Scientist: How does an antibody grip a site where greasy side chains and prolines lie among charged groups that prefer water? The target is a DUF4279 domain-containing protein from Butyricimonas.

Target: MTGLKAVDFKIEKTMYYYSLRIYTVNLIQVRQVNELLGVRSNYPKEDDWSLEVVQKEDDPPFLFIDYFLSLLEGKYEKLESIGISRENISIWVLYEYEGQCNMEYDPVSIKKMGENGIALCISCWEK

Starting Fv: VH: EVQLVQSGAEVKKPGASVKVSCKASGYISTFTVFHWVRQAPGQGLEWIGGIYPDAGWTKYRQKFQGRVTMTADTSTSTVYMELSSLRSEDTAVYYCARGKLVPPDYFGARGLDVWGQGTLVTVSS VL: DVQVTQSPSSLSASVGDRVTITCRSSQSLLSVWGNNILSWYLHKPGKAPQLLIYEASTRASGVPDRFSGSGSGTDFTLTISSLQPEDFATYYCMQNYEYPRTFGQGTKVEIK

Predicted starting complex, target first:
């Protein structure tokens, strides 16, 4: 008898959302960021350059801190030359949870965030 | 520019194990999943599993679960696939291939763009 | 697991012919970004497989423009607009929407 088990197995897979967000003032700046980082925003707005990545439950864990910081590595002076300071840059975690919301960030990754001067922002909510 | 070079052909008896290596030359991003795919004589391509070394992640097709182990040595840019309890049905050419994790699409969703030359494993008594 | 099924399993064609191969998935391969997460490969005996098309319709680097991919959701097509001598091979679709990755059964394109 697998009635409750069958119901549980029909629950839709969890998705995890991570983004690199850069506040911009116009579309020219958005294009400049695309060129400088070598990757295009997938949510371009005049005031918001965002690169969002979705990880399905079965996917390999996305090492988002390492990835997003690698895009920025060696670019901070050039970003400042086009009007983007570190206060304009943030890394986001969006998470819809059931019951309990537990997050763990390893000390090496958190140290990298601090050394780069980049905010880690978490937005989570209950289903 | 990136090449995957696999170890040489192997002949094994039923019940033995085989370990195939796949060494990457050239630049390999730390955001790379390595895949193993095989082709038995007269058959199509069959995905065996994948390894994402930088996250310590592996995934195996269920039919190989318990018989396959994938490992990596990041210092030498080499991944390994070990298949145990070999049967005659395991006679195949084994390929390694890479898939890059390229945002903003799904991780590794851009297919397998670089392939090793293949390793023939023959299982016979 | 997502199943993908190709048709036909084989076909005979002449140089210059237009060739069409289909791939059907047991579930939608459309991502939240609107991309169809399906790839096509060419495989010749004694050689490694070669990526032709990814995300259903994007040609991989160095792939001639006679190869094109189309389709969305569950139904996908690989088209070779004018078959060349080097195109006689077996073609595979693969879903890379989820793990495990799964290949179609293959379509062998033979010289007539």
């Amino acid at each position: 008898m697998t009635g409750l088990k069958a119901v549980d197995f029909k629950i839709e897979k969890t998705m995890y959302y991570y983004s690199l967000r850069i506040y911009t003032v116009n579309l020219i700046q958005v294009r400049q960021v695309n060129e400088l980082l070598g990757v295009r925003s997938n949510y371009p707005k005049e005031d918001d350059w965002s690169l969002e990545v979705v990880q399905k439950e079965d996917d390999p864990p996305f090492l988002f801190i390492d990835y997003f910081l690698s895009l920025l590595e060696g670019k901070y002076e050039k970003l400042e030359s086009i009007g983007i300071s570190r206060e304009n840059i943030s890394i986001w975690v969006l998470y819809e949870y059931e019951g309990q919301c537990n997050m763990e960030y390893d000390p090496v990754s958190i140290k990298k965030m601090g050394e780069n001067g980049i905010a880690l922002c978490i937005s989570c909510w209950e289903k | 520019e990136v090449q995957l070079v696999q170890s040489g052909a192997e002949v094994k008896k039923p019940g033995a194990s085989v370990k195939v290596s796949c060494k990457a030359s050239g630049y390999i991003s730390t955001f790379t999943v390595f895949h193993w795919v095989r082709q038995a004589p007269g058959q199509g391509l069959e995905w065996i599993g994948g390894i994402y070394p930088d996250a310590g992640w592996t995934k195996y097709r269920q039919k190989f679960q318990g018989r396959v182990t994938m490992t990596a040595d990041t210092s030498t840019s080499t991944v390994y696939m070990e298949l145990s309890s070999l049967r005659s049905e395991d006679t195949a050419v084994y390929y390694c291939a890479r898939g890059k994790l390229v945002p903003p699409d799904y991780f590794g969703a851009r297919g397998l763009d670089v392939w090793g030359q293949g390793t023939l494993v023959t299982v016979s008594s | 697991d997502v199943q993908v099924t190709q048709s036909p399993s084989s076909l005979s064609a002449s140089v210059g012919d237009r060739v069409t191969i289909t791939c059907r998935s047991s579930q939608s391969l459309l991502s939240v970004w609107g991309n169809n997460i399906l790839s096509w490969y060419l495989h010749k005996p004694g050689k490694a497989p070669q990526l032709l098309i990814y995300e259903a319709s994007t040609r991989a680097s160095g792939v001639p423009d006679r190869f094109s991919g189309s389709g969305s959701g569950t139904d996908f097509t690989l088209t070779i607009s004018s078959l060349q001598p080097e195109d006689f091979a077996t073609y595979y679709c693969m879903q890379n929407y989820e793990y495990p990755r799964t290949f179609g059964q293959g379509t062998k394109v033979e010289i007539k």

Colleague: All structures and binding effects here are inferred by computation, not observed. Numbering runs sequentially along each chain, and residues given no chain belong to the target.

Scientist: What about heavy-chain F31Y and Y106G? The CDR-H1 phenylalanine rests on helical D66 and Y67, the CDR-H3 tyrosine on V54.

Colleague: The pair is predicted to be damaging relative to the parent, our best design so far. No reliable pose emerges. Glycine may loosen the loop, but either swap could be responsible.

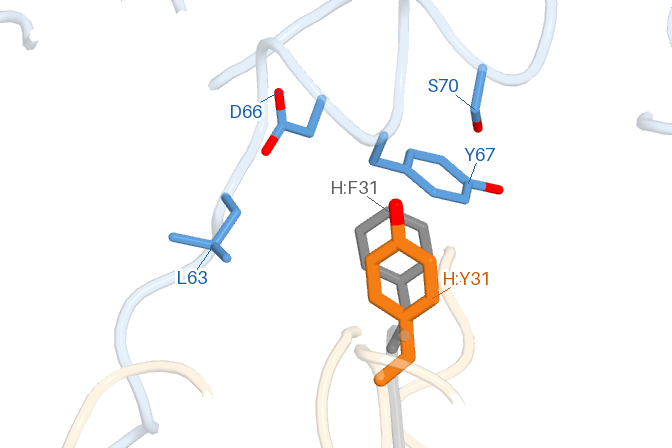
Heavy-chain F31Y near D66 and Y67, with the old side chain gray, the new orange and target residues blue. These views use one predicted model apiece and draw its polar contacts as dashes; only those that persist from model to model count as bonds in the text.

Scientist: And heavy-chain D54G with light-chain V32N? The originals graze L63 and V54, respectively.

Colleague: They are predicted to be tolerated, and the parent stays. Glycine still grazes L63, asparagine has no lasting contact, and heavy-chain Y106 reaches F62. Probably neither original contributes much.

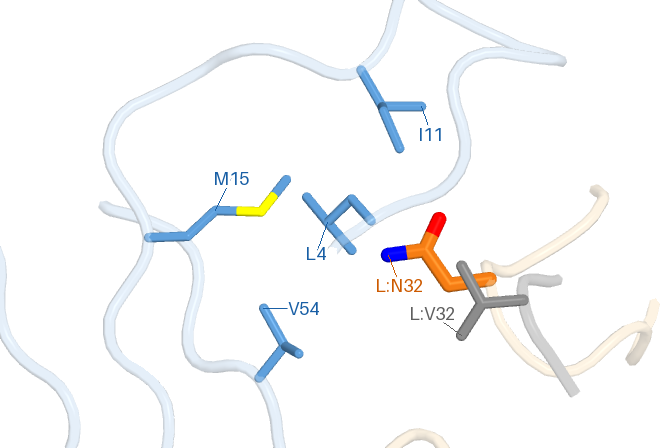
Light-chain V32N near M15 and V54.

Scientist: Take heavy-chain F31W and W57V. The phenylalanine meets D66 and Y67; the CDR-H2 tryptophan covers D59, P60 and P61.

Colleague: A predicted loss, without a dependable pose. Valine may cover the prolines poorly, or the larger ring may crowd the helix.

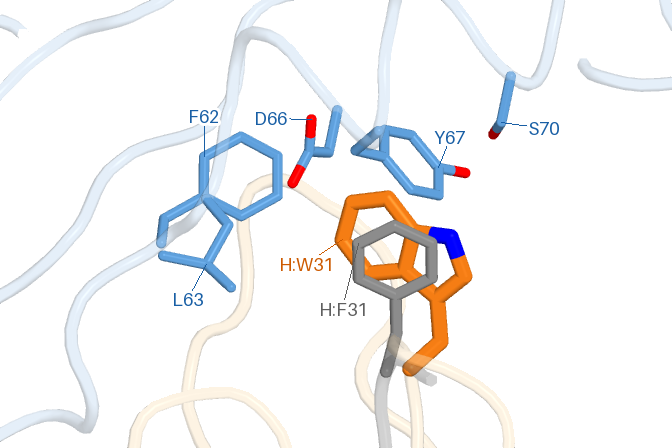
Heavy-chain F31W laid onto the parent's pose, near D66 and Y67.

Scientist: How about heavy-chain Y52L and light-chain Y97E? The first tyrosine touches P60 and L63; the second lies against K56 and makes a backbone hydrogen bond to it.

Colleague: This mutant is predicted to be harmless, but isn't kept. Leucine touches P60 and P61, while glutamate retains the hydrogen bond and adds a K56 salt bridge. Heavy-chain L101 gains P60 and heavy-chain P104 loses N42, so the changes may cancel.

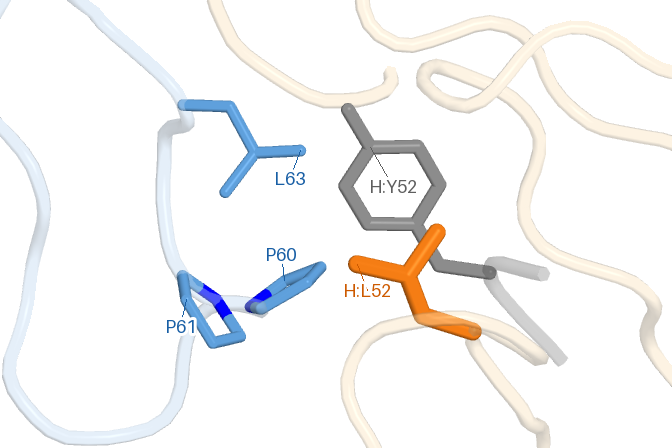
Heavy-chain Y52L beside P60, P61 and L63.

Scientist: Heavy-chain A55 touches P61, and heavy-chain P103 meets V53, F62 and Y67. What do A55L and P103F do?

Colleague: They are predicted to destabilize the complex. The pose is uncertain; added bulk or lost proline rigidity could be the cause.

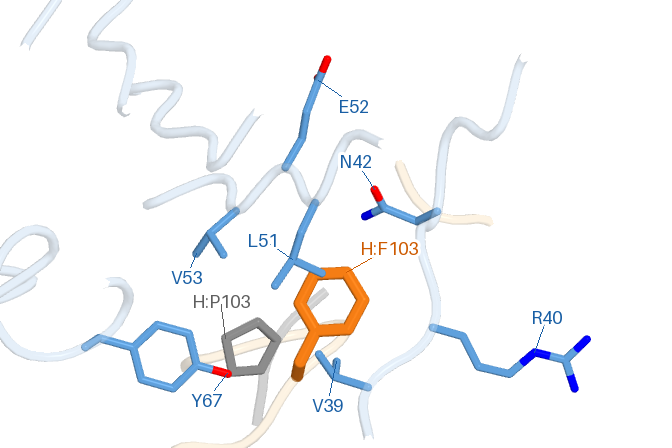
Heavy-chain P103F near L51, V53 and Y67.

Scientist: Consider heavy-chain W57H and light-chain Y97N, replacing residues against the D59–P61 loop and K56.

Colleague: Together they are predicted to be harmful. No trustworthy pose shows why, though both swaps shrink the surface available for packing.

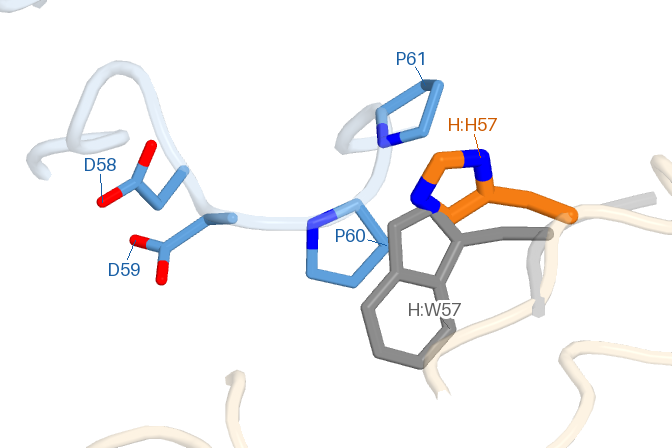
Heavy-chain W57H beside D59, P60 and P61.

Scientist: What of heavy-chain D54S and G99L with light-chain V32Y? The aspartate grazes L63, the glycine has no steady partner, and the valine brushes V54.

Colleague: A predicted gain, making this the parent. Serine still grazes L63 and leucine has no steady partner, but tyrosine lies against Y17 and V54. That broader packing may help, although no swap is isolated.

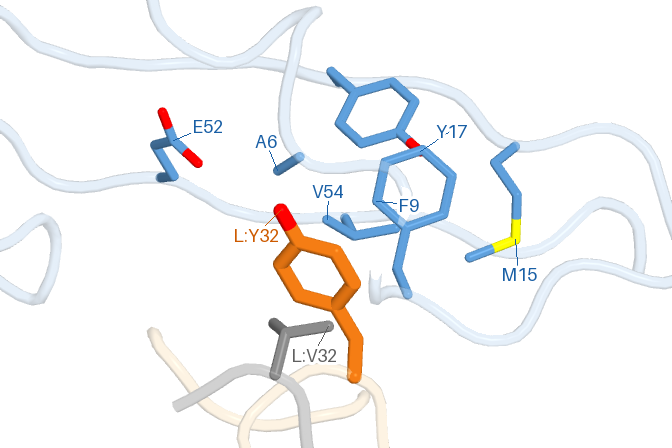
Light-chain V32Y near Y17 and V54.

Scientist: And heavy-chain K59Y with light-chain E98V and Y99K? In this parent, the lysine forms a salt bridge with D58, the glutamate lacks a stable contact, and the tyrosine touches P60.

Colleague: The trio is predicted to be severely damaging, and its pose is unresolved. Removing both a charge pair and a ring against proline could explain it.

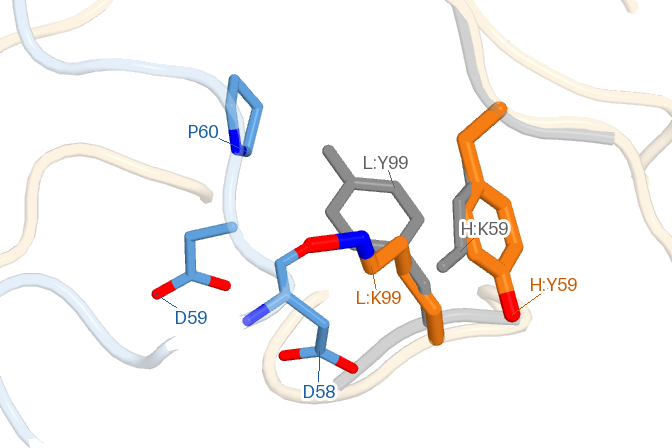
Light-chain Y99K and heavy-chain K59Y near D58, D59 and P60.

Scientist: What happens with heavy-chain V33I and Y106F? The valine skims P60, and the tyrosine now has no persistent contact.

Colleague: These are predicted to be advantageous, and both carry forward. Isoleucine settles against P60, and phenylalanine against V53, F62 and Y67. Heavy-chain F107 gains P60 and light-chain Y99 gains D58, while heavy-chain Y52, W57 and P103 lose P61, D59 and V53, respectively. An extra carbon and one less hydroxyl plausibly suit these nonpolar surfaces.

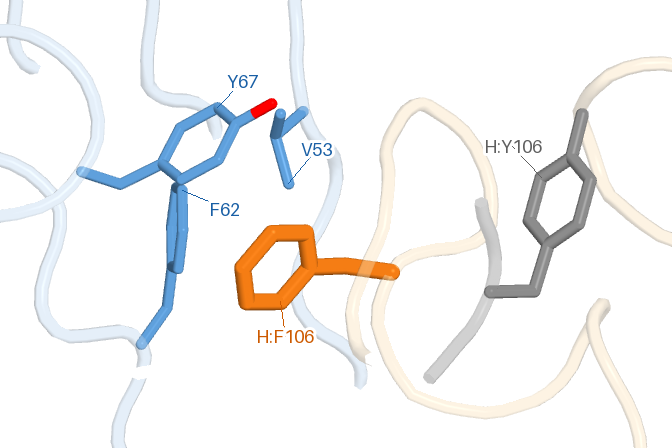
Heavy-chain Y106F near V53, F62 and Y67, with the old binder laid onto the new pose.

Scientist: Take heavy-chain F107H and light-chain Y32H. The phenylalanine meets D59, P60 and F62; the tyrosine meets V54.

Colleague: A large predicted loss. Light-chain H32 keeps V54, but heavy-chain H107 only brushes V54 and D59, and light-chain Y99 loses D58. The polar ring probably substitutes poorly against P60 and F62, though both swaps may contribute.

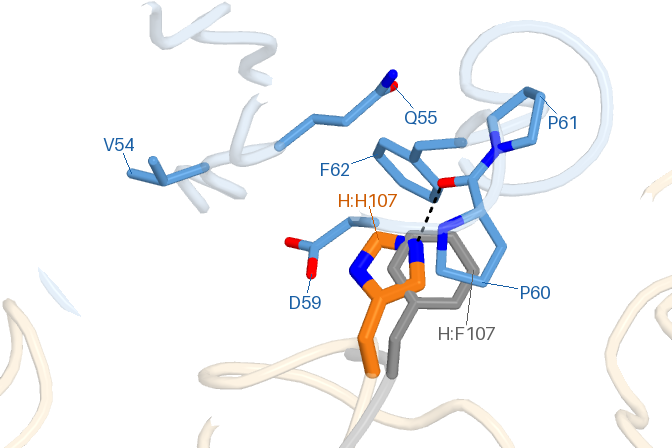
Heavy-chain F107H near D59, P60 and F62.

Scientist: How about heavy-chain A55W and W57I? The alanine contacts P61 and L63, the tryptophan P60 and P61.

Colleague: They are predicted to be very harmful, with no credible pose. Tryptophan may not fit the alanine's space, and isoleucine offers the prolines no flat face.

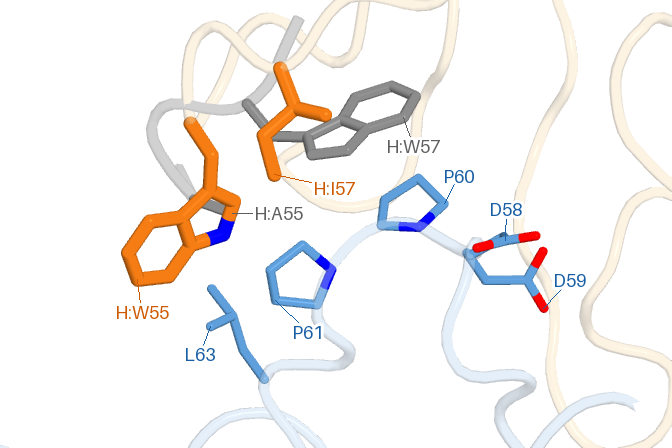
Heavy-chain W57I and A55W near P60, P61 and L63.

Scientist: And light-chain Y32V and W33L, in CDR-L1? Both rings touch V54, and the tryptophan also reaches N42, Y43 and E52.

Colleague: The swaps are predicted to stabilize the complex, giving a new parent. The restored valine contacts M15 and V54, the leucine just V54. Compact side chains may fit better together here, but the contacts alone don't explain the gain.

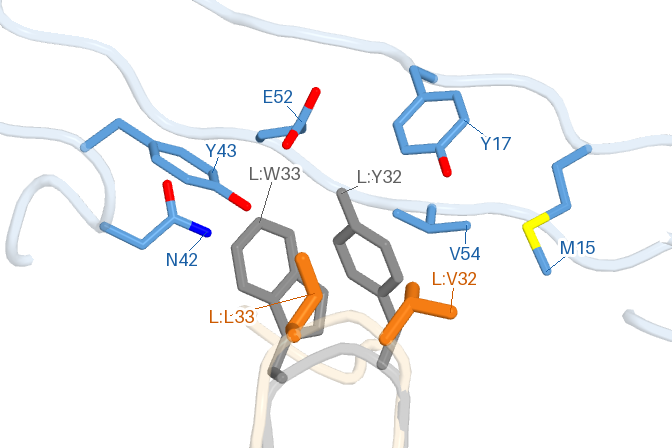
Light-chain W33L and Y32V near M15, E52 and V54.

Scientist: Consider heavy-chain Y52F and L101V. The tyrosine sits against P60 and L63; the leucine grazes Y67.

Colleague: This mutant is predicted to be strongly damaging, yet both positions keep their contacts, leaving the cause unclear. The missing hydroxyl can't simply be blamed, since the mutant containing heavy-chain Y52L is tolerated.

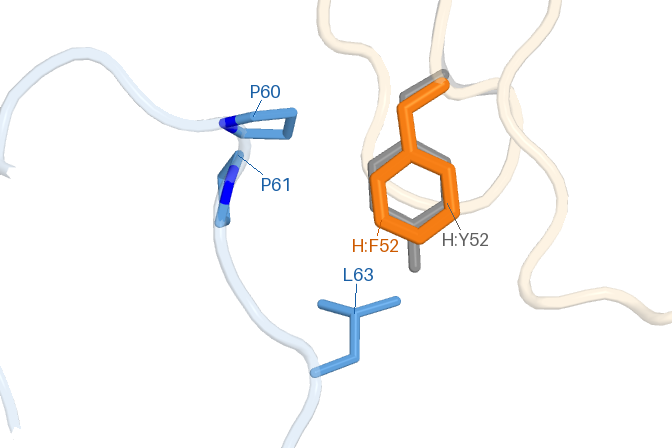
Heavy-chain Y52F beside P60, P61 and L63.

Scientist: What about heavy-chain I33F and S54R? The isoleucine rests on P60, and the serine skims L63.

Colleague: The predicted loss is large. Still, phenylalanine keeps P60, arginine meets L63 and forms a salt bridge with D66, and heavy-chain W57 and P103 regain D59 and V53. Those contacts don't explain it; crowding or the cost of burying charge might.

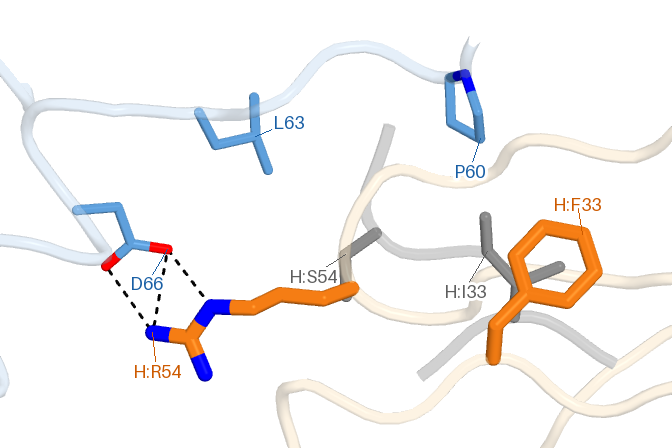
Heavy-chain S54R and I33F near P60, L63 and D66.

Scientist: And heavy-chain A55G and F106V with light-chain E98R? The alanine touches P61 and L63, the phenylalanine meets V53, F62 and Y67, and the glutamate brushes K13.

Colleague: They are predicted to be harmful. Glycine merely grazes P61, valine loses Y67, and arginine lies against K56. Heavy-chain P103 gains V53 and light-chain Y97 gains packing against K56, while light-chain Y99 loses P60. Thinner packing or neighboring positive charges may be responsible.

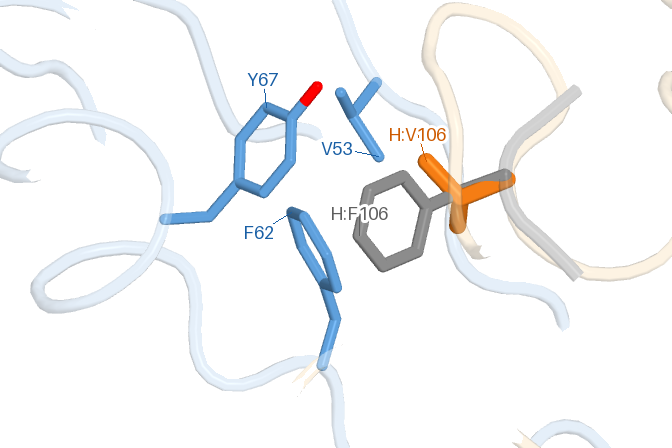
Heavy-chain F106V near V53, F62 and Y67.

Scientist: Which design ranks highest overall?

Colleague: The one carrying heavy-chain V33I, D54S, G99L and Y106F, plus light-chain W33L. It shows a large predicted gain over the start, with moderate confidence in its interface.

Its sequence: VH: EVQLVQSGAEVKKPGASVKVSCKASGYISTFTIFHWVRQAPGQGLEWIGGIYPSAGWTKYRQKFQGRVTMTADTSTSTVYMELSSLRSEDTAVYYCARLKLVPPDFFGARGLDVWGQGTLVTVSS VL: DVQVTQSPSSLSASVGDRVTITCRSSQSLLSVLGNNILSWYLHKPGKAPQLLIYEASTRASGVPDRFSGSGSGTDFTLTISSLQPEDFATYYCMQNYEYPRTFGQGTKVEIK

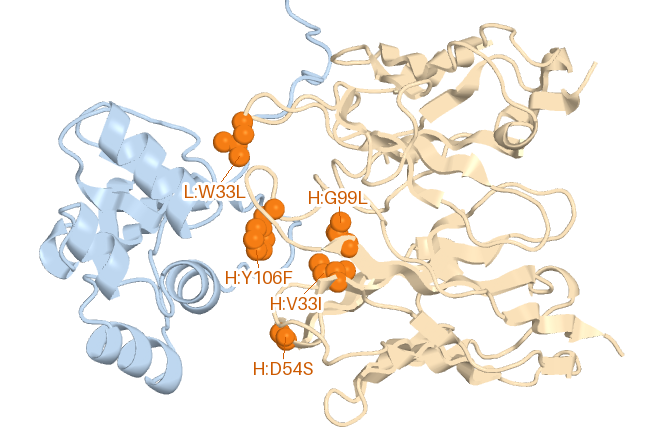
The whole final complex, with the target pale blue, the binder pale orange and side chains differing from the start as orange spheres.

Scientist: So what does this target want?

Colleague: The predictions favor closely fitted, largely nonpolar packing. Heavy-chain I33, Y52, W57 and F107 and light-chain Y99 surround P60, mostly with rings, while small heavy-chain A55 fits beside P61 and L63. Heavy-chain F106 covers V53, F62 and Y67, with heavy-chain F31 and P103 also against Y67. Aliphatic light-chain V32 and L33 suit V54, and light-chain Y97 holds K56 through a backbone hydrogen bond.

Because the swaps come in groups, individual preferences remain tentative. The predictions argue against shrinking heavy-chain W57 or F106, making heavy-chain F107 polar, or putting bulky rings at heavy-chain positions 33, 55 and 103. An added salt bridge doesn't guarantee a predicted gain.